User: Which surface does this minibinder cover on its target, a helix-turn-helix domain protein from Alphaproteobacteria?

Target: MARTPVGFAGPNPEAVRLGKRLKDAREYVGITQEEAANHLKVRRSAISEMEAGKRGVGALEMKSLAVLYERPTSWFTGESEQLHVPEDVAFLARTVSDLSENDRGELASFAEFLRSRSKVNKNG

Starting binder: SIMAAMTPEQRRHLRRSAARLGITPAEAIGLMLEYRRRNGLIPDSPEEERRLVKIQLAAIPLVALQ

Structure prediction before any mutation:
Amino acid sequence: MARTPVGFAGPNPEAVRLGKRLKDAREYVGITQEEAANHLKVRRSAISEMEAGKRGVGALEMKSLAVLYERPTSWFTGESEQLHVPEDVAFLARTVSDLSENDRGELASFAEFLRSRSKVNKNG
Amino acid sequence: SIMAAMTPEQRRHLRRSAARLGITPAEAIGLMLEYRRRNGLIPDSPEEERRLVKIQLAAIPLVALQ
Repeated sequence: MARTPVGFAGPNPEAVRLGKRLKDAREYVGITQEEAANHLKVRRSAISEMEAGKRGVGALEMKSLAVLYERPTSWFTGESEQLHVPEDVAFLARTVSDLSENDRGELASFAEFLRSRSKVNKNG
Repeated sequence: SIMAAMTPEQRRHLRRSAARLGITPAEAIGLMLEYRRRNGLIPDSPEEERRLVKIQLAAIPLVALQ
């Protein structure tokens, strides 16, 4: 049984879920906790506590983070899994649908260039 | 500049995709420009710049999702 006191303002399942989504969004856009904290004009620990579900996120804070992380607030509340199809998948689908065969070739060539750089960094 | 040719959605996408690759957006732009230089893909117009941006930005999530 968890040791978290019942009835105190400790994390609950919804707060933990929101916090995880905030962390995922922040990491996805490549922003540190300190950068997010600077945007909200709070200490870095406040971001850490929000992401752990230990601190509530006010409506204005949510709106500010939604703008910073470039996601609607509904994404963070997790209406359903189908409501937050990964945006990079949607972006890819829209972009690829309009590409000519030649442009798809350039896409593939650049993708391979990127893979070679990533593998070199990791495998030396 | 290559950033000036990007829409707000494309800039968001660049940030997201670069993070998945473990690099900064500036590093991602550097790779886009290096590839262009190596392959002679020098845009002659703002329209060509937008086309190249569209193509290159699509490649990043393709790699990141693997």

Model: It covers the target's C-terminal helices, where F91, L92, L107, F110, F113 and L114 form a hydrophobic surface bordered by charged residues. Every structure here, like every gain, loss or lack of change in binding, is computed rather than measured.

User: Is binder substitution L62R affinity-enhancing, affinity-reducing or affinity-neutral?

Model: Strongly affinity-reducing, by prediction. L62, in the binder's third helix, rests against target L92. With arginine there, no reliable binding arrangement emerges, plausibly because a charge is costly to bury beside leucine. The starting sequence remains the working design.

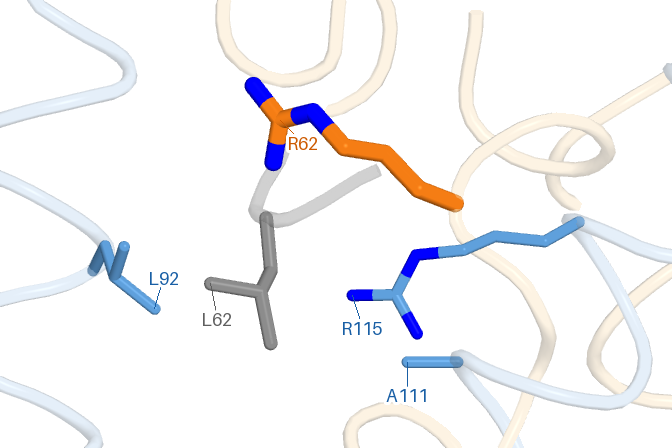
L62R overlaid on the earlier pose, with the old side chain gray, the new one orange, and target L92, A111 and R115 blue. In every panel, a dashed line is a polar contact in that particular model; the text goes by what most predictions agree on, which may be fewer bonds.

User: Does R15E make it a weaker binder?

Model: No, predicted binding is essentially unchanged. R15, in the first helix, has no lasting target partner, and glutamate only grazes target Y28, so the charge reversal probably has little to disturb. It is not kept.

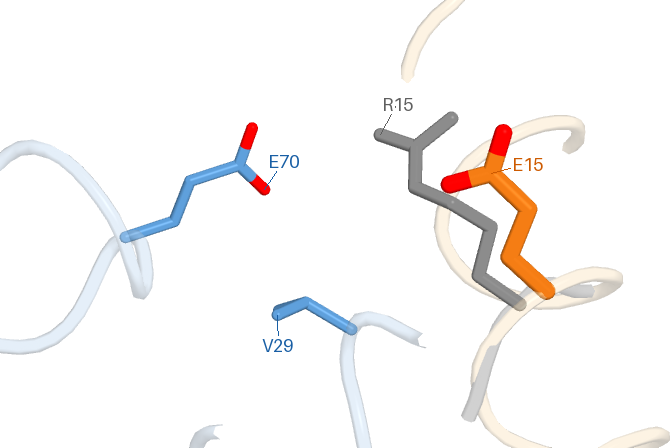
R15E with target V29 and E70.

User: Good or bad for binding: A19L?

Model: Neither, as modelled. At this first-helix position, neither alanine nor leucine holds a contact with the target, so the added hydrophobic bulk seems to go unused. Alanine stays.

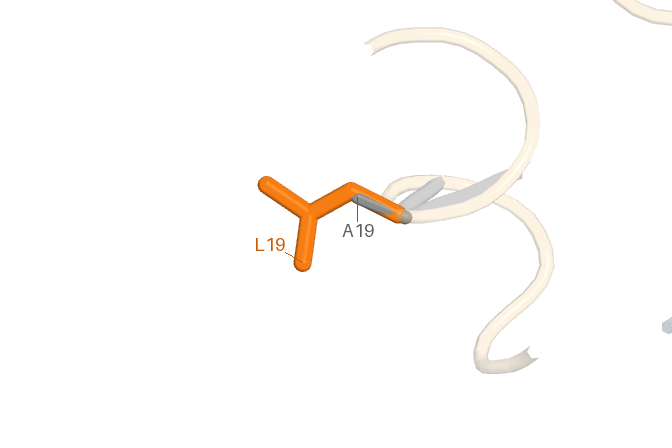
A19L, with no target residue near enough to draw.

User: What's the effect of A19S?

Model: Neutral, by prediction. The small, polar serine also finds no steady partner. Binder R16 gains a salt bridge to target D88, but without a net benefit, and the substitution is dropped.

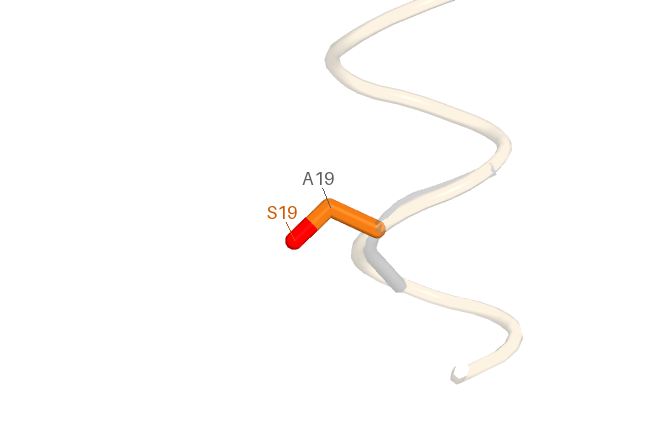
A19S, with no target residue within drawing range.

User: Which way, if any, does R20D move binding?

Model: No directional change is expected. The first helix loses the salt bridge from R20 to target D88, and aspartate makes no stable contact in its place. Binder R16 picks up D88, which may compensate. The working design retains R20.

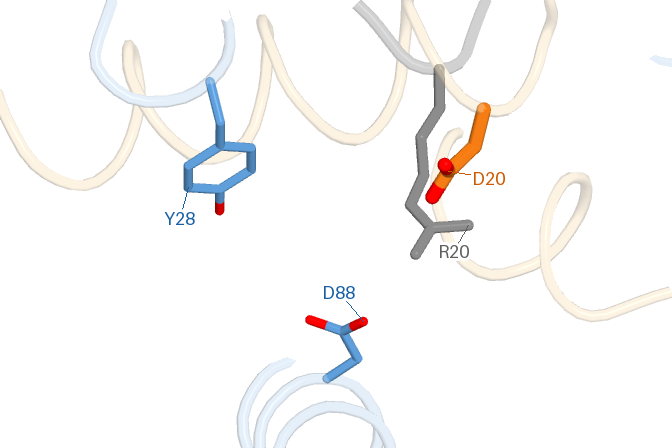
R20D with target Y28 and D88.

User: Is I60L likely to hurt the interaction?

Model: No, it is predicted to stay about the same. Both isomers brush target F110 and L114 from the third helix, so moving the side chain's branch point appears to matter little. I60 stays.

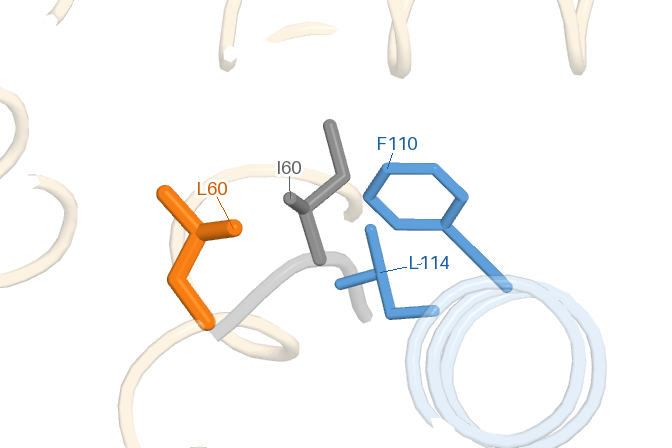
I60L with target F110 and L114.

User: How would you categorise R38M?

Model: As affinity-neutral in the predictions. R38, in the second helix, lies against target F113 and near the similarly charged target R117. Methionine preserves the packing and removes the charge, which suggests that any repulsion there costs little. It is not carried forward.

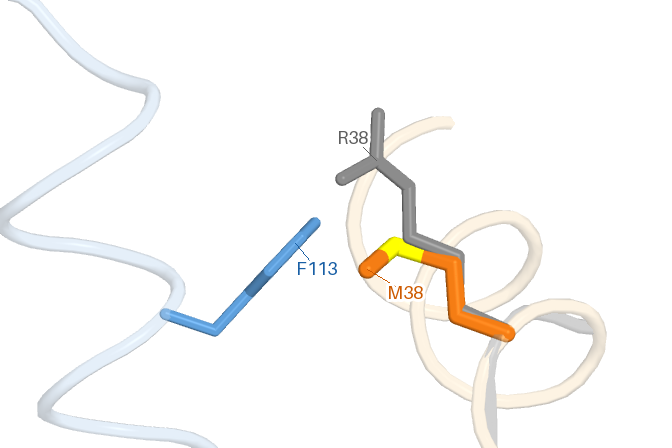
R38M with target F113.

User: Does L14F weaken binding?

Model: No, this design is predicted to bind more strongly, and it becomes the working design. Neither side chain at this first-helix position touches the target consistently, so direct contacts don't explain the gain. Elsewhere, binder L62 now meets target L107, and binder R16 pairs with target D88, though that bridge also appears in neutral designs. Phenylalanine may act indirectly, by adjusting how the binder's helices sit.

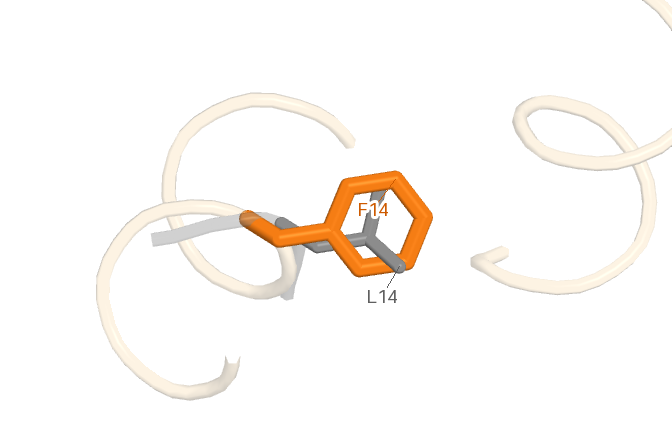
L14F, with no target residue close enough to show.

User: Is A58L good or bad for binding?

Model: Bad, with a large predicted loss. In the working design, third-helix A58 lightly touches target L92, T95 and L107. Leucine presses against these plus target V96 and L99, and binder P61 gains packing with target L92. The extra contact does not help, perhaps because the larger side chain crowds a place where the helices need to approach closely. Alanine stays.

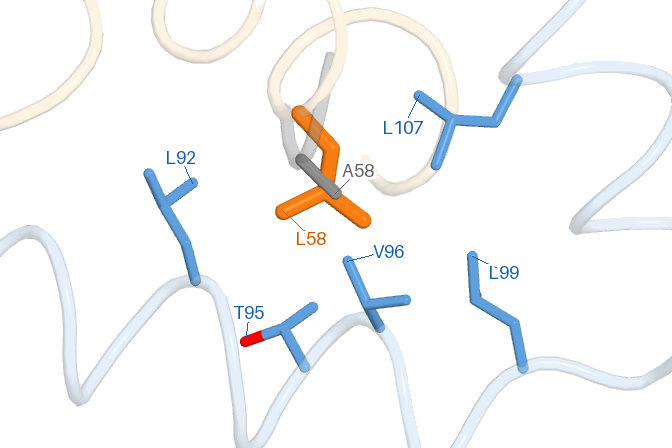
A58L with target L92, T95, V96, L99 and L107.

User: What does A58Y do to binding?

Model: Negative, and the computed drop is again large. Alanine's light contacts give way to a complex that cannot be modelled with confidence. With both aliphatic and aromatic replacements faring badly, limited room is the likely cause. This design is set aside.

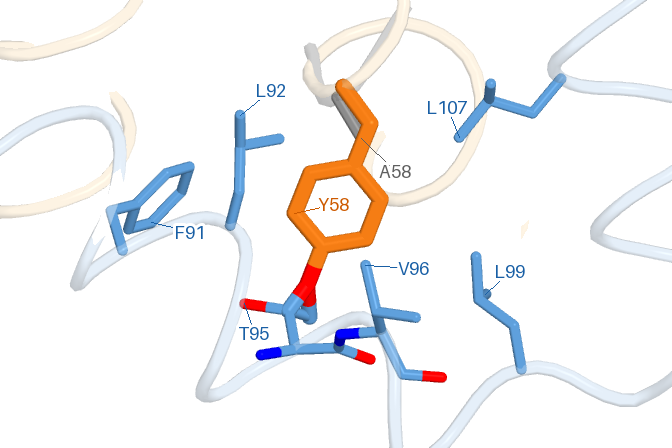
A58Y with target F91, L92, T95, V96, L99 and L107.

User: What is the direction of any change with A19R?

Model: No real shift is predicted. A19 just reaches target E81 in the working design, and arginine forms a salt bridge with it. Such a pair at the interface's edge may barely repay the cost of displacing water. Like leucine and serine here, arginine is not adopted.

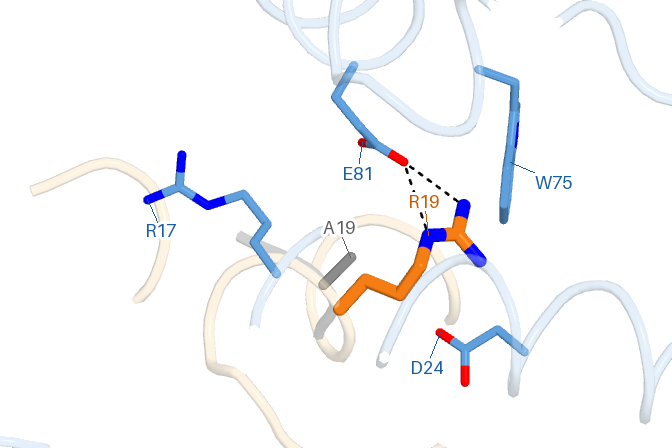
A19R with target R17, D24, W75 and E81.

User: Would P61I harm the interaction?

Model: No, it is expected to help greatly. In the working design, third-helix P61 only skims target L92, whereas isoleucine nestles against both F91 and L92. Binder L57, A59 and I60 also gain packing with target F91, L107 and F110, respectively, while binder L62 loses target L107. Isoleucine probably covers this hydrophobic patch better, and it restores the backbone hydrogen-bond donor that proline lacks, which may steady the helix. P61I joins L14F in the working design.

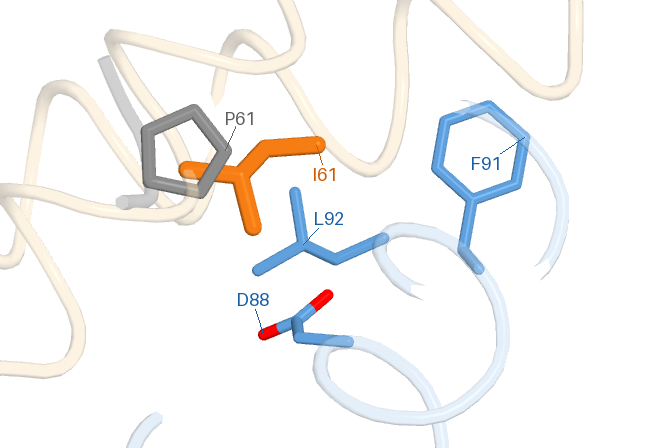
P61I with target D88, F91 and L92.

User: Does G22V count as affinity-enhancing, affinity-reducing or affinity-neutral?

Model: Affinity-neutral, as computed. G22, in a binder loop, makes glancing contact with target K122, while valine leans on target R21. That contact lies outside the main hydrophobic surface and seems to add little. Glycine stays.

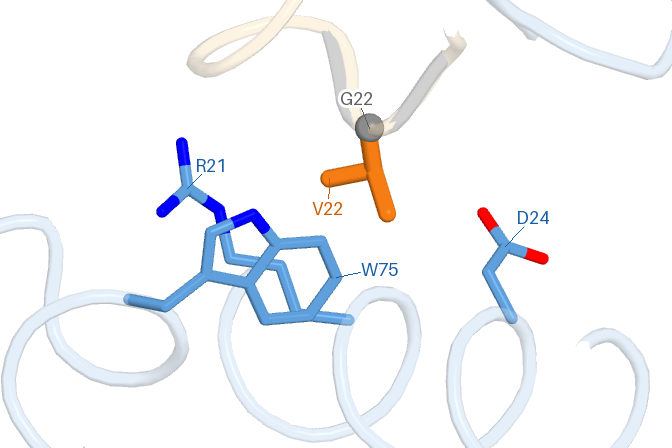
G22V with target R21, D24 and W75.

User: Does Y35A give a weaker binder?

Model: No, modelled binding is about the same. Second-helix Y35 hydrogen-bonds to target E106 and S109 and lies against S109, F110 and F113. Alanine loses the hydrogen bonds but still meets both phenylalanines, and binder R51 gains a salt bridge to target E106, possibly offsetting the loss. The working design keeps tyrosine.

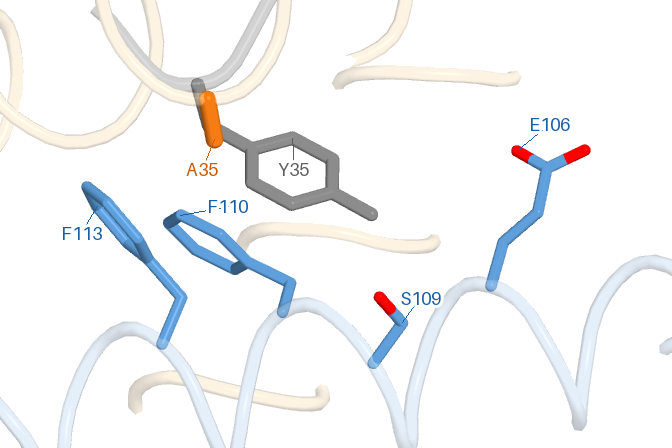
Y35A with target E106, S109, F110 and F113.

User: Good or bad: L31W?

Model: Neither, by prediction. Second-helix L31 sits against target F113, L114 and R117, and tryptophan retains only L114 and R117. Meanwhile, binder A19 gains a backbone hydrogen bond to target R21 and packing with target E81. These changes may cancel out, and leucine stays.

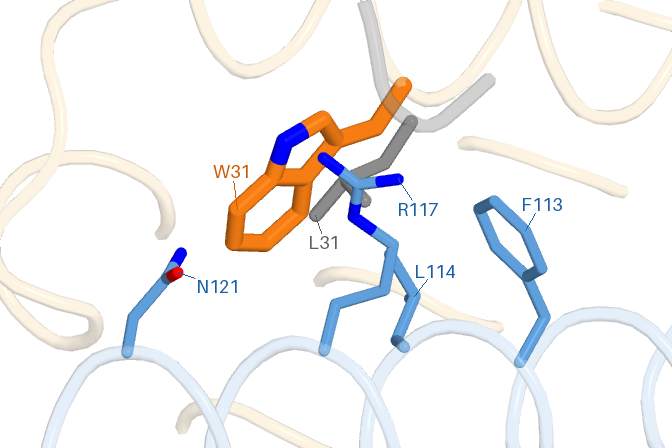
L31W with target F113, L114, R117 and N121.

User: What's the effect of R15Y?

Model: Neutral, as modelled. Where arginine has no steady partner, tyrosine settles against target Y28, R71 and W75 and hydrogen-bonds to R71. However, binder Y35 loses its hydrogen bond to target E106, and binder L57 loses its packing with target F91. The design may simply trade contacts on one patch for another, and it is not kept.

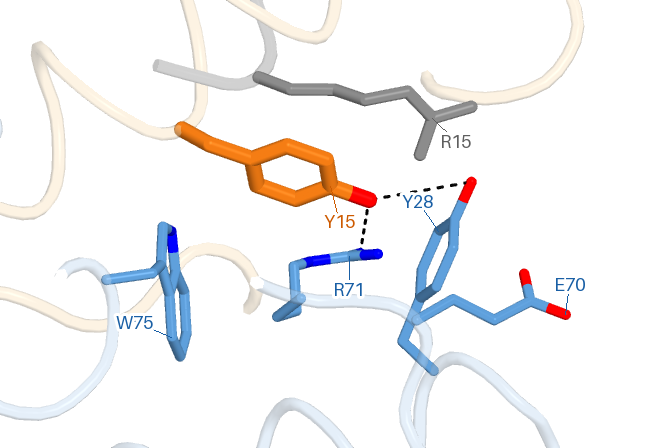
R15Y with target Y28, E70, R71 and W75.

User: Which design is best overall, and what does this target want from a binder?

Model: L14F+P61I is best, with a confidently modelled interface and far better predicted binding than the start.

Final binder: SIMAAMTPEQRRHFRRSAARLGITPAEAIGLMLEYRRRNGLIPDSPEEERRLVKIQLAAIILVALQ

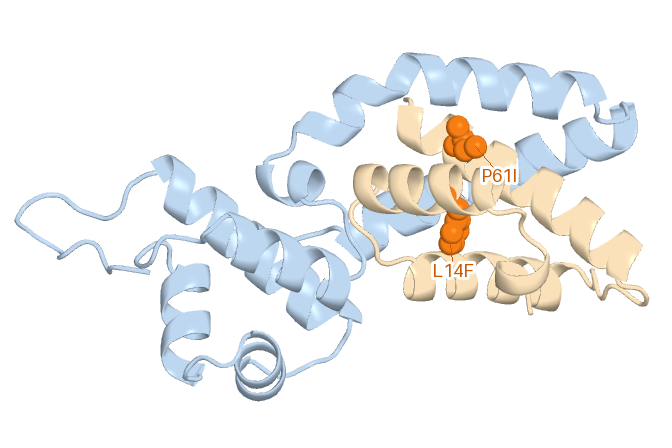
The whole final complex, with the target pale blue, the binder pale orange and the L14F+P61I side chains as orange spheres.

The predictions favor a hydrophobic third helix fitted closely to the target. Binder I61 covers target F91 and L92, binder L62 also meets L92, and binder I55, A59, I60 and V63 spread over target L107, F110, A111 and L114. They also favor phenylalanine at binder position 14, apparently for indirect reasons.

The second helix adds nonpolar contact around target F110 and F113, tolerating the individual substitutions at binder positions 31, 35 and 38. Basic binder residues R16, R20 and R51 pair with acidic target residues at the rim, though R20 appears replaceable, and extra peripheral contacts from positions 15, 19 and 22 bring no predicted gain. The choices to avoid, as modelled, are a bulky side chain in place of binder A58, proline at 61 and arginine at 62.